# Editing an antibody against a bacterial thioredoxin-like protein

A cysteine in a loop just ahead of a helix marks this site on the target, a bacterial thioredoxin-like fold domain-containing protein. The binder is an antibody Fv. All structures and binding outcomes here are computed and would need checking by experiment.

Target: MKIQVAGPGCPRCKETHKNVINACAELNLAADVEYITDIAKITQLGILATPAVIVDGKVVLSGRMPTVEELKRLLQK

Starting design: VH: QVQLVQSGAEVKKPGASVKVSCKASGYTSDDYFIHWVRQAPGQGLEWMGRIDVEDGQTKYAPRLQDRVTMTRDTSTSTVYMELSSLRSEDTAVYYCAREEETDDGSYFYWGQGTTVTVSS VL: DVVMTQSPLSLPVTLGQPASISCKSSQSLLLSKNLNFLNWFQQRPGQSPRRLIYEVSKRDSGVPDRFSGSGSGTDFTLKISRVEAEDVGVYYCMQDYNAPYTFGQGTRLEIK

A model of the two together, with the target as the first chain:
Amino acid sequence: MKIQVAGPGCPRCKETHKNVINACAELNLAADVEYITDIAKITQLGILATPAVIVDGKVVLSGRMPTVEELKRLLQK
Amino acid sequence: QVQLVQSGAEVKKPGASVKVSCKASGYTSDDYFIHWVRQAPGQGLEWMGRIDVEDGQTKYAPRLQDRVTMTRDTSTSTVYMELSSLRSEDTAVYYCAREEETDDGSYFYWGQGTTVTVSS
Amino acid sequence: DVVMTQSPLSLPVTLGQPASISCKSSQSLLLSKNLNFLNWFQQRPGQSPRRLIYEVSKRDSGVPDRFSGSGSGTDFTLKISRVEAEDVGVYYCMQDYNAPYTFGQGTRLEIK
């Protein structure tokens, strides 16, 4: 499973990154988590609002900061 | 430039509550946290919690979570911290601080501090 | 809670000389790759704190380049290449890896 967190390094984006890592740990999920801060790459991925969470190439959340519990539900689907 | 202006000093009795305001003015962005940090006389800094002003999500220090509440009023650009069941050890200067990211860097602005004195 | 331990707690320095402050965390602050959640703050006498450094080595806007940070994992250092009179105050490291975010005890920098 590949998870990407996209955002230009804002406080909400950094918190989202931490929450993804913690959600994976709580689920015992082996995931490759990438943190993307390059604005050109974010735009190329079609991300319109940050923070964004992308799971296996599909945007599952954008434009808000998810909780760890919300991410656990999203990642179990 | 962002300025954070806090409400004035307070004197309280044990068992009371205090509510400190923190108003942002000047140029602002939507993507920031407001932290609350206190400093007892002659002591270091203690993080109390933070609020995401966009959506109101909070995170509190566990040893304060039963007594602290942080709220925001987006129409006035004001954040509030309320601490209940005050004790003498809550005597401190209370700071709000704004964490934000802009095109030209990252910033951590601080209010002037609000002295809260709890005396029996 | 993550315990942040600073040394020295008192640091007298001659003007124009370098200063170095150590900060150690009770657990790793490294999240991924080279991303560590370690900040440095300065509090001048009678003033509110001011952030100098975030993410170990990144200076806040307006912070002079005589301030630099380094380290990773659990061991971090703040350096001032040439101490000026305006640098008098207390310096705190802070982790924002896990809540509650925690500060070191502070290092008081004084001019000899």

Binder residues are marked HC (heavy chain) or LC (light chain) and numbered sequentially along each chain; unmarked residues belong to the target. Each step edits the current lead, the best design so far.

## Step 1: HC Glu99→Asp

Is HC Glu99→Asp harmful or helpful?

Result: Neither, by prediction. Both acids rest against Pro11 from CDR-H3, so the shorter one seems to reach far enough. The starting design remains the current lead.

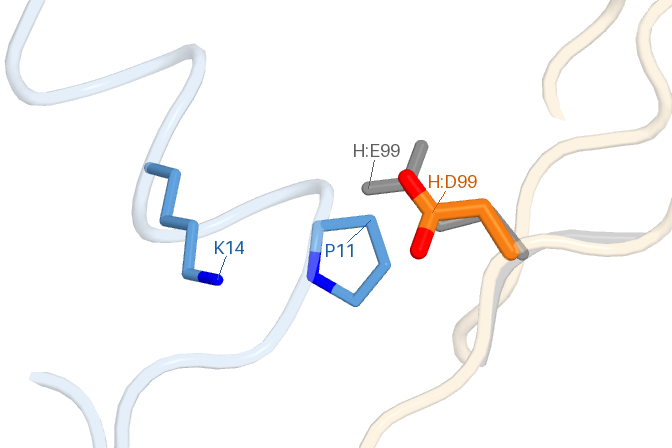
HC Glu99→Asp, with the old side chain gray, the new one orange, and target Pro11 and Lys14 blue. These views use one predicted model apiece and draw its polar contacts as dashes; the discussion ignores those that don't recur across predictions.

## Step 2: HC Glu101→Ile

With HC Glu101→Ile, would the complex be more or less stable?

Result: About equally stable, as modelled. In CDR-H3, glutamate lies against Gly9 and Cys10, whereas isoleucine only grazes Gly9 and Lys14. Other contacts with Pro11 and Met65 also lapse, at no evident cost. The edit is dropped.

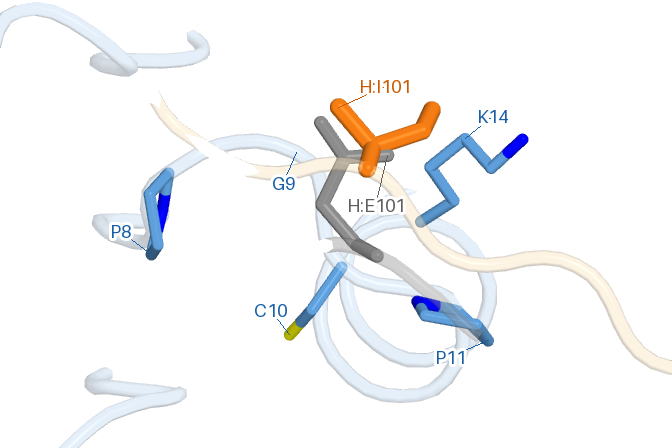
HC Glu101→Ile beside target Gly9, Cys10 and Lys14.

## Step 3: HC Asp55→Val, HC Glu101→Tyr

Is the pair HC Asp55→Val and HC Glu101→Tyr beneficial, detrimental or neutral?

Result: Predicted neutral, and not kept. Tyrosine covers Pro8, Gly9 and Cys10 and hydrogen-bonds to the Pro8 backbone, while valine in CDR-H2 gives up a faint touch on Met65. Hydrogen bonds lost elsewhere, to Met65 and Lys18, may offset the gains.

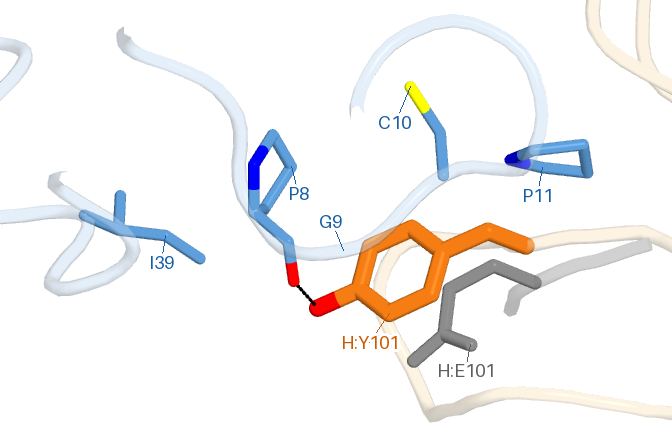
HC Glu101→Tyr near target Pro8, Gly9 and Cys10.

## Step 4: LC Phe37→Val

What's the likely effect of LC Phe37→Val?

Result: No real change in predicted binding. Valine in CDR-L1 loses the ring's contact with Lys18, and LC Tyr101 loses its hydrogen bond there. New salt bridges, HC Glu101 to Lys14 and LC Asp96 to Lys18, may compensate. The current lead stands.

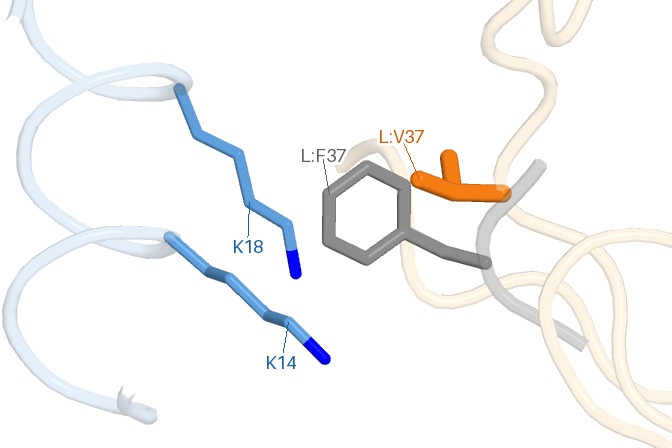
LC Phe37→Val with target Lys14 and Lys18.

## Step 5: HC Glu54→Leu, LC Phe37→Leu

What do HC Glu54→Leu and LC Phe37→Leu do to binding?

Result: They enhance predicted binding, and both enter the current lead. HC Leu54 in CDR-H2 only brushes Arg12, which the glutamate lay against. LC Leu37 keeps the Lys18 contact, and LC Asp96 gains a salt bridge to Lys14. Leucine may leave the lysines more room than phenylalanine without losing touch as valine does, but neither edit is tested alone.

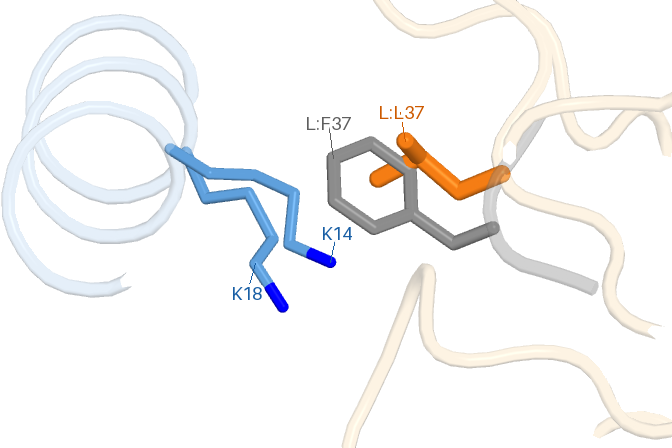
LC Phe37→Leu with target Lys14 and Lys18.

## Step 6: HC Ile34→Leu, HC Gln57→Glu, HC Glu101→Leu

What happens to binding with HC Ile34→Leu, HC Gln57→Glu and HC Glu101→Leu?

Result: It is expected to stay level, and none is kept. HC position 34 makes no lasting contact either way, and HC Leu101 preserves the packing against Gly9 and Cys10. HC Glu57 loses a hydrogen bond to the Met65 backbone, a cost the other edits might mask.

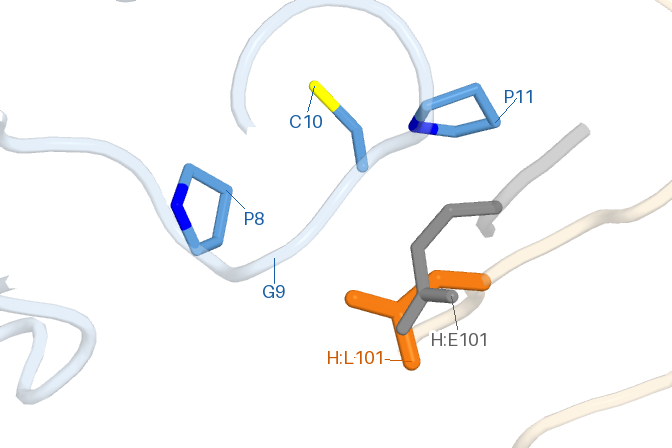
HC Glu101→Leu beside target Pro8, Gly9, Cys10 and Pro11.

## Step 7: HC Asp30→Glu

Is HC Asp30→Glu harmful or helpful?

Result: Neither, as computed. This CDR-H1 aspartate only skims Arg12, and glutamate makes no consistent contact, so little seems at stake. The current lead is unchanged.

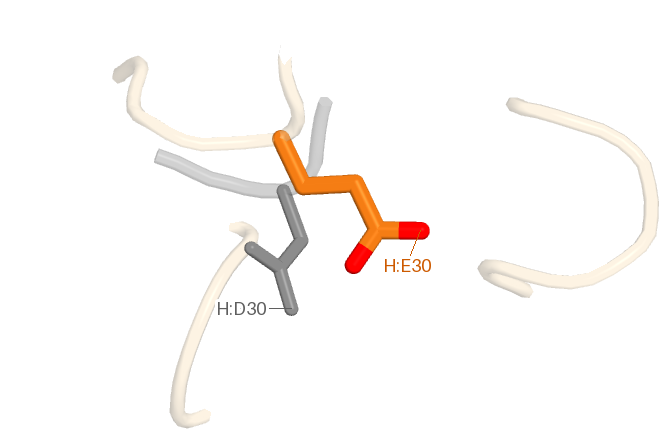
HC Asp30→Glu, with no target residue close enough to draw.

## Step 8: HC Asp31→Lys, HC Tyr32→Ser, LC Asp96→Asn

Would HC Asp31→Lys, HC Tyr32→Ser and LC Asp96→Asn make the complex more or less stable?

Result: Less stable, by prediction, so all are discarded. In CDR-H1, lysine replaces a salt bridge to Arg12 with glancing contacts and a like charge; HC position 32 has no steady contact before or after. In CDR-L3, asparagine keeps a backbone hydrogen bond to Lys18 but loses the salt bridge to Lys14, as does HC Glu99. Lost charge pairing is a plausible cause, though no single edit can be blamed.

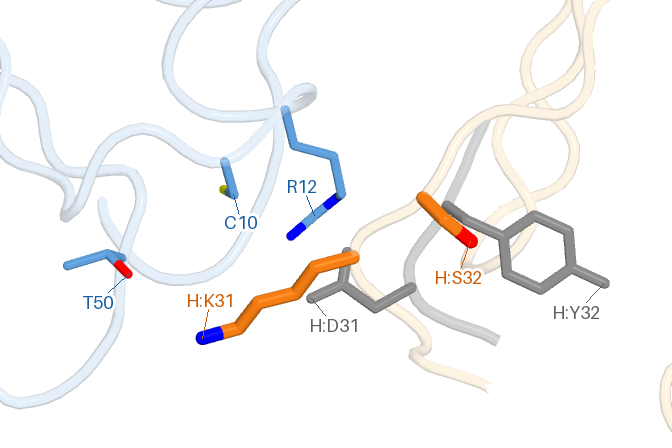
HC Asp31→Lys and HC Tyr32→Ser near target Cys10, Arg12 and Thr50.

## Step 9: HC Arg50→Lys, HC Glu99→Leu, LC Leu31→Phe

Which label fits HC Arg50→Lys, HC Glu99→Leu and LC Leu31→Phe together: beneficial, detrimental or neutral?

Result: Strongly detrimental, as predicted, and the current lead stands. Beforehand, HC Arg50 pairs with Glu15, HC Glu99 meets Pro11 and pairs with Lys14, and LC Leu31 nestles among His17, Lys18 and Ile21. The variant cannot be placed reliably on the target, so its contacts are unknown. Disrupted salt bridges or crowding against the helix could be responsible.

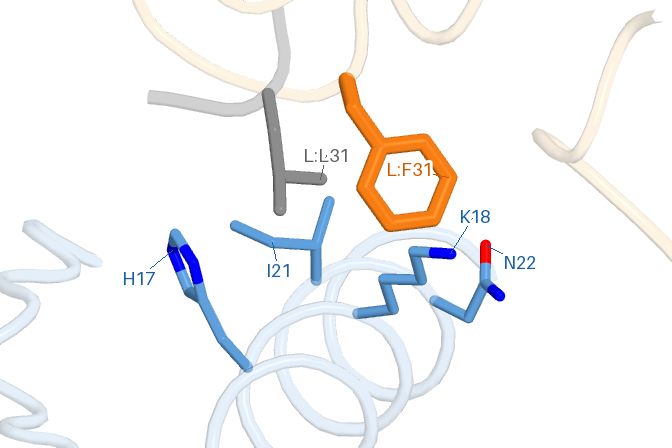
LC Leu31→Phe with target His17, Lys18, Ile21 and Asn22.

## Step 10: HC Asp55→Gly, HC Glu101→Leu, LC Asp96→Glu

What's the likely effect of HC Asp55→Gly, HC Glu101→Leu and LC Asp96→Glu?

Result: A predicted gain in binding, and all three join the current lead. HC Leu101 adds Pro8 to the Gly9 and Cys10 contacts, LC Glu96 retains the bonds to Lys14 and Lys18, and HC position 55 stays off the target. A nonpolar side chain may suit the loop, and a longer acid may reach the lysines more easily, but their shares are unresolved.

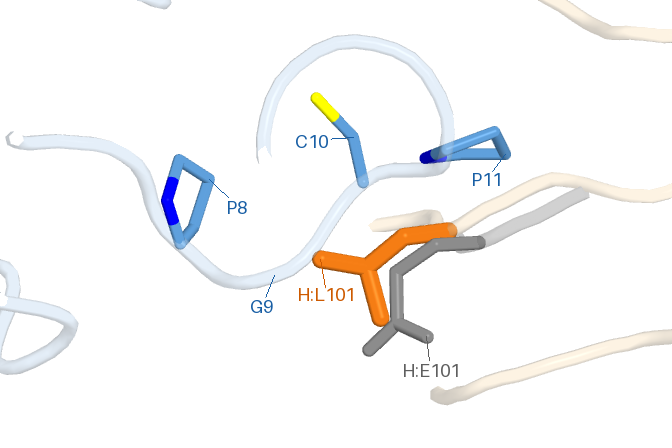
HC Glu101→Leu alongside target Pro8, Gly9, Cys10 and Pro11.

## Step 11: HC Asp52→Phe, HC Glu100→Ile, LC Glu96→Asp

What do HC Asp52→Phe, HC Glu100→Ile and LC Glu96→Asp do to binding?

Result: They greatly impair modelled binding and are dropped. HC Phe52 still meets Arg12 and Met65, LC Asp96 keeps both lysine contacts, and HC Ile100 loses only a light touch on Pro11. However, the antibody shifts, separating HC Gln57 from Met65 and HC Leu101 from Gly9. The bulky ring may force this movement, though it is not tested separately.

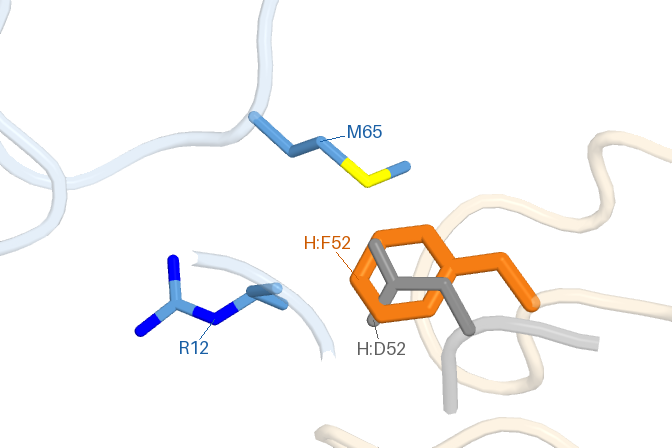
HC Asp52→Phe with target Arg12 and Met65.

## Step 12: HC Gln57→Glu

What happens to binding when the antibody carries HC Gln57→Glu?

Result: Predicted binding deteriorates, so glutamine stays. From CDR-H2 it lies against Met65 and hydrogen-bonds to its backbone, while glutamate hardly makes contact. An amide can donate a hydrogen bond and a carboxylate cannot, which probably explains the loss. The companion edits in step 6 may have hidden it.

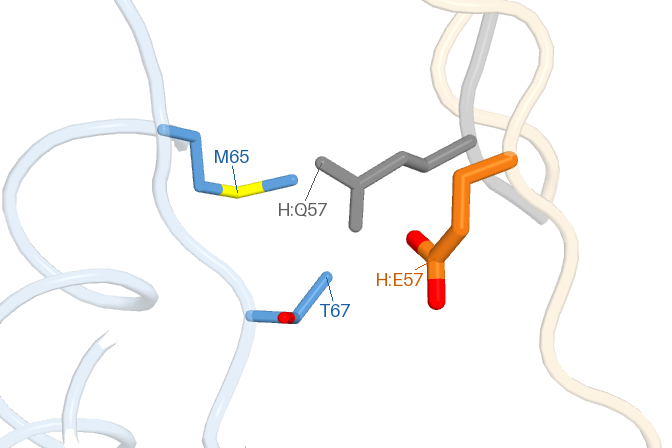
HC Gln57→Glu near target Met65 and Thr67.

## Step 13: LC Asp60→Ala

Is LC Asp60→Ala harmful or helpful?

Result: Helpful, according to the prediction, and it enters the current lead. Neither side chain at this CDR-L2 position steadily touches the target, so the contacts do not explain the gain.

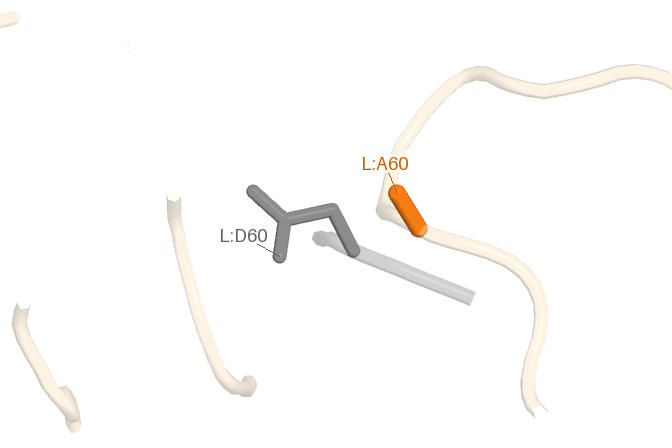
LC Asp60→Ala, with no target residue close enough to draw.

## Step 14: LC Asn34→Gly

If LC Asn34→Gly went in, would the complex be more or less stable?

Result: About equally stable, as computed. This CDR-L1 position has no lasting target contact with either residue, which fits the outcome. The edit is left out.

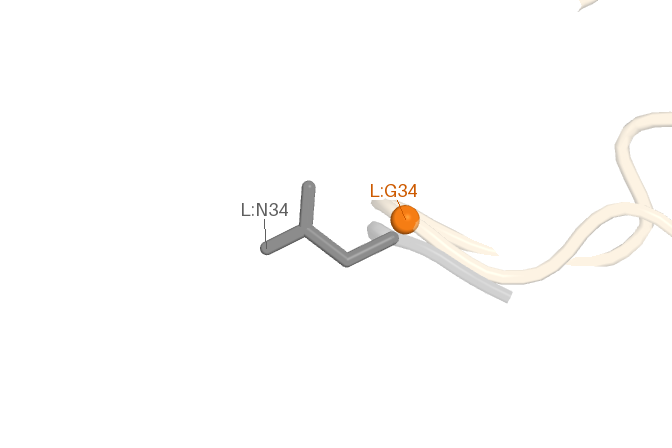
LC Asn34→Gly, with no target residue close enough to draw.

## Step 15: LC Glu96→Gln

Is LC Glu96→Gln beneficial, detrimental or neutral?

Result: Predicted detrimental, so glutamate stays. In the current lead it forms salt bridges with both Lys14 and Lys18. Glutamine is similar in size and keeps the backbone hydrogen bond to Lys18, but loses both bridges, which suggests that the charge matters.

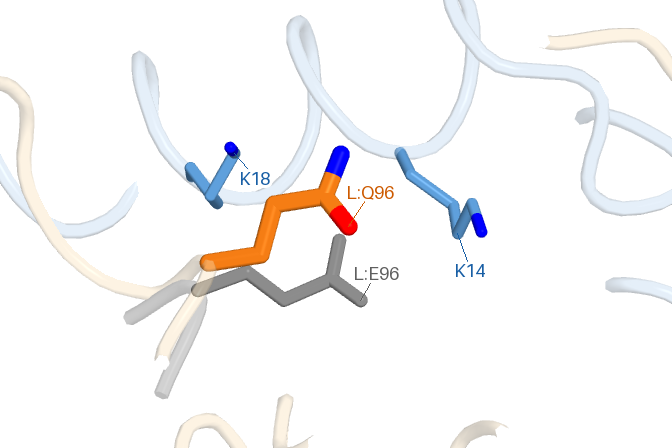
LC Glu96→Gln with target Lys14 and Lys18.

## The final design

The best design comes from step 13. It carries HC Glu54→Leu, HC Asp55→Gly, HC Glu101→Leu, LC Phe37→Leu, LC Asp60→Ala and LC Asp96→Glu. It is predicted to be far better than the start, with moderate confidence in the modelled interface.

Final design: VH: QVQLVQSGAEVKKPGASVKVSCKASGYTSDDYFIHWVRQAPGQGLEWMGRIDVLGGQTKYAPRLQDRVTMTRDTSTSTVYMELSSLRSEDTAVYYCAREELTDDGSYFYWGQGTTVTVSS VL: DVVMTQSPLSLPVTLGQPASISCKSSQSLLLSKNLNLLNWFQQRPGQSPRRLIYEVSKRASGVPDRFSGSGSGTDFTLKISRVEAEDVGVYYCMQEYNAPYTFGQGTRLEIK

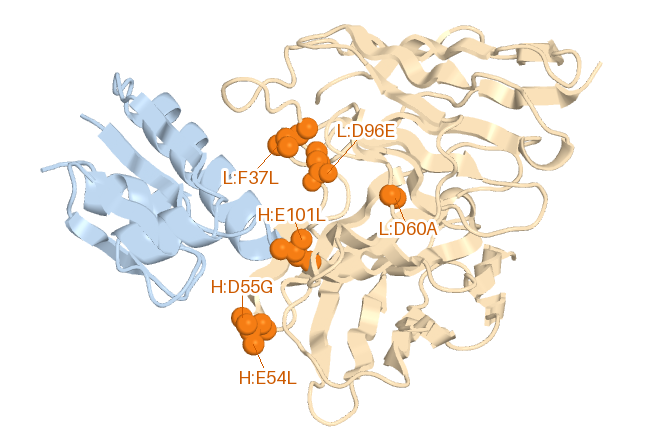
The final complex, with the target pale blue, the binder pale orange, and side chains that differ from the start as orange spheres.

## What this target wants

The predictions favor complementary charges along the target helix. The clearest case is an acid at LC position 96, facing Lys14 and Lys18. HC Asp31 pairs with Arg12, HC Glu99 with Lys14, and HC Arg50 and HC Lys59 with Glu15. Hydrogen bonds come from the amide of HC Gln57 at the Met65 backbone and from LC Tyr101 at Lys18.

Around these, the favored design packs with leucines: HC Leu101 on the cysteine loop, LC Leu31 and LC Leu37 on the helix, and LC Leu35 on Tyr35. HC position 101 tolerates several side chains. The ring of HC Phe33, never varied, spans Pro11, Arg12, Glu15 and Met65. Alanine is preferred to aspartate at LC position 60, for no visible reason.

The predictions argue against neutralizing LC Glu96 or making HC Gln57 acidic. Combined edits also warn, less specifically, against reversing the charge of HC Asp31, disturbing the salt bridges of HC Arg50 and HC Glu99, and putting aromatic bulk at HC position 52 or LC position 31.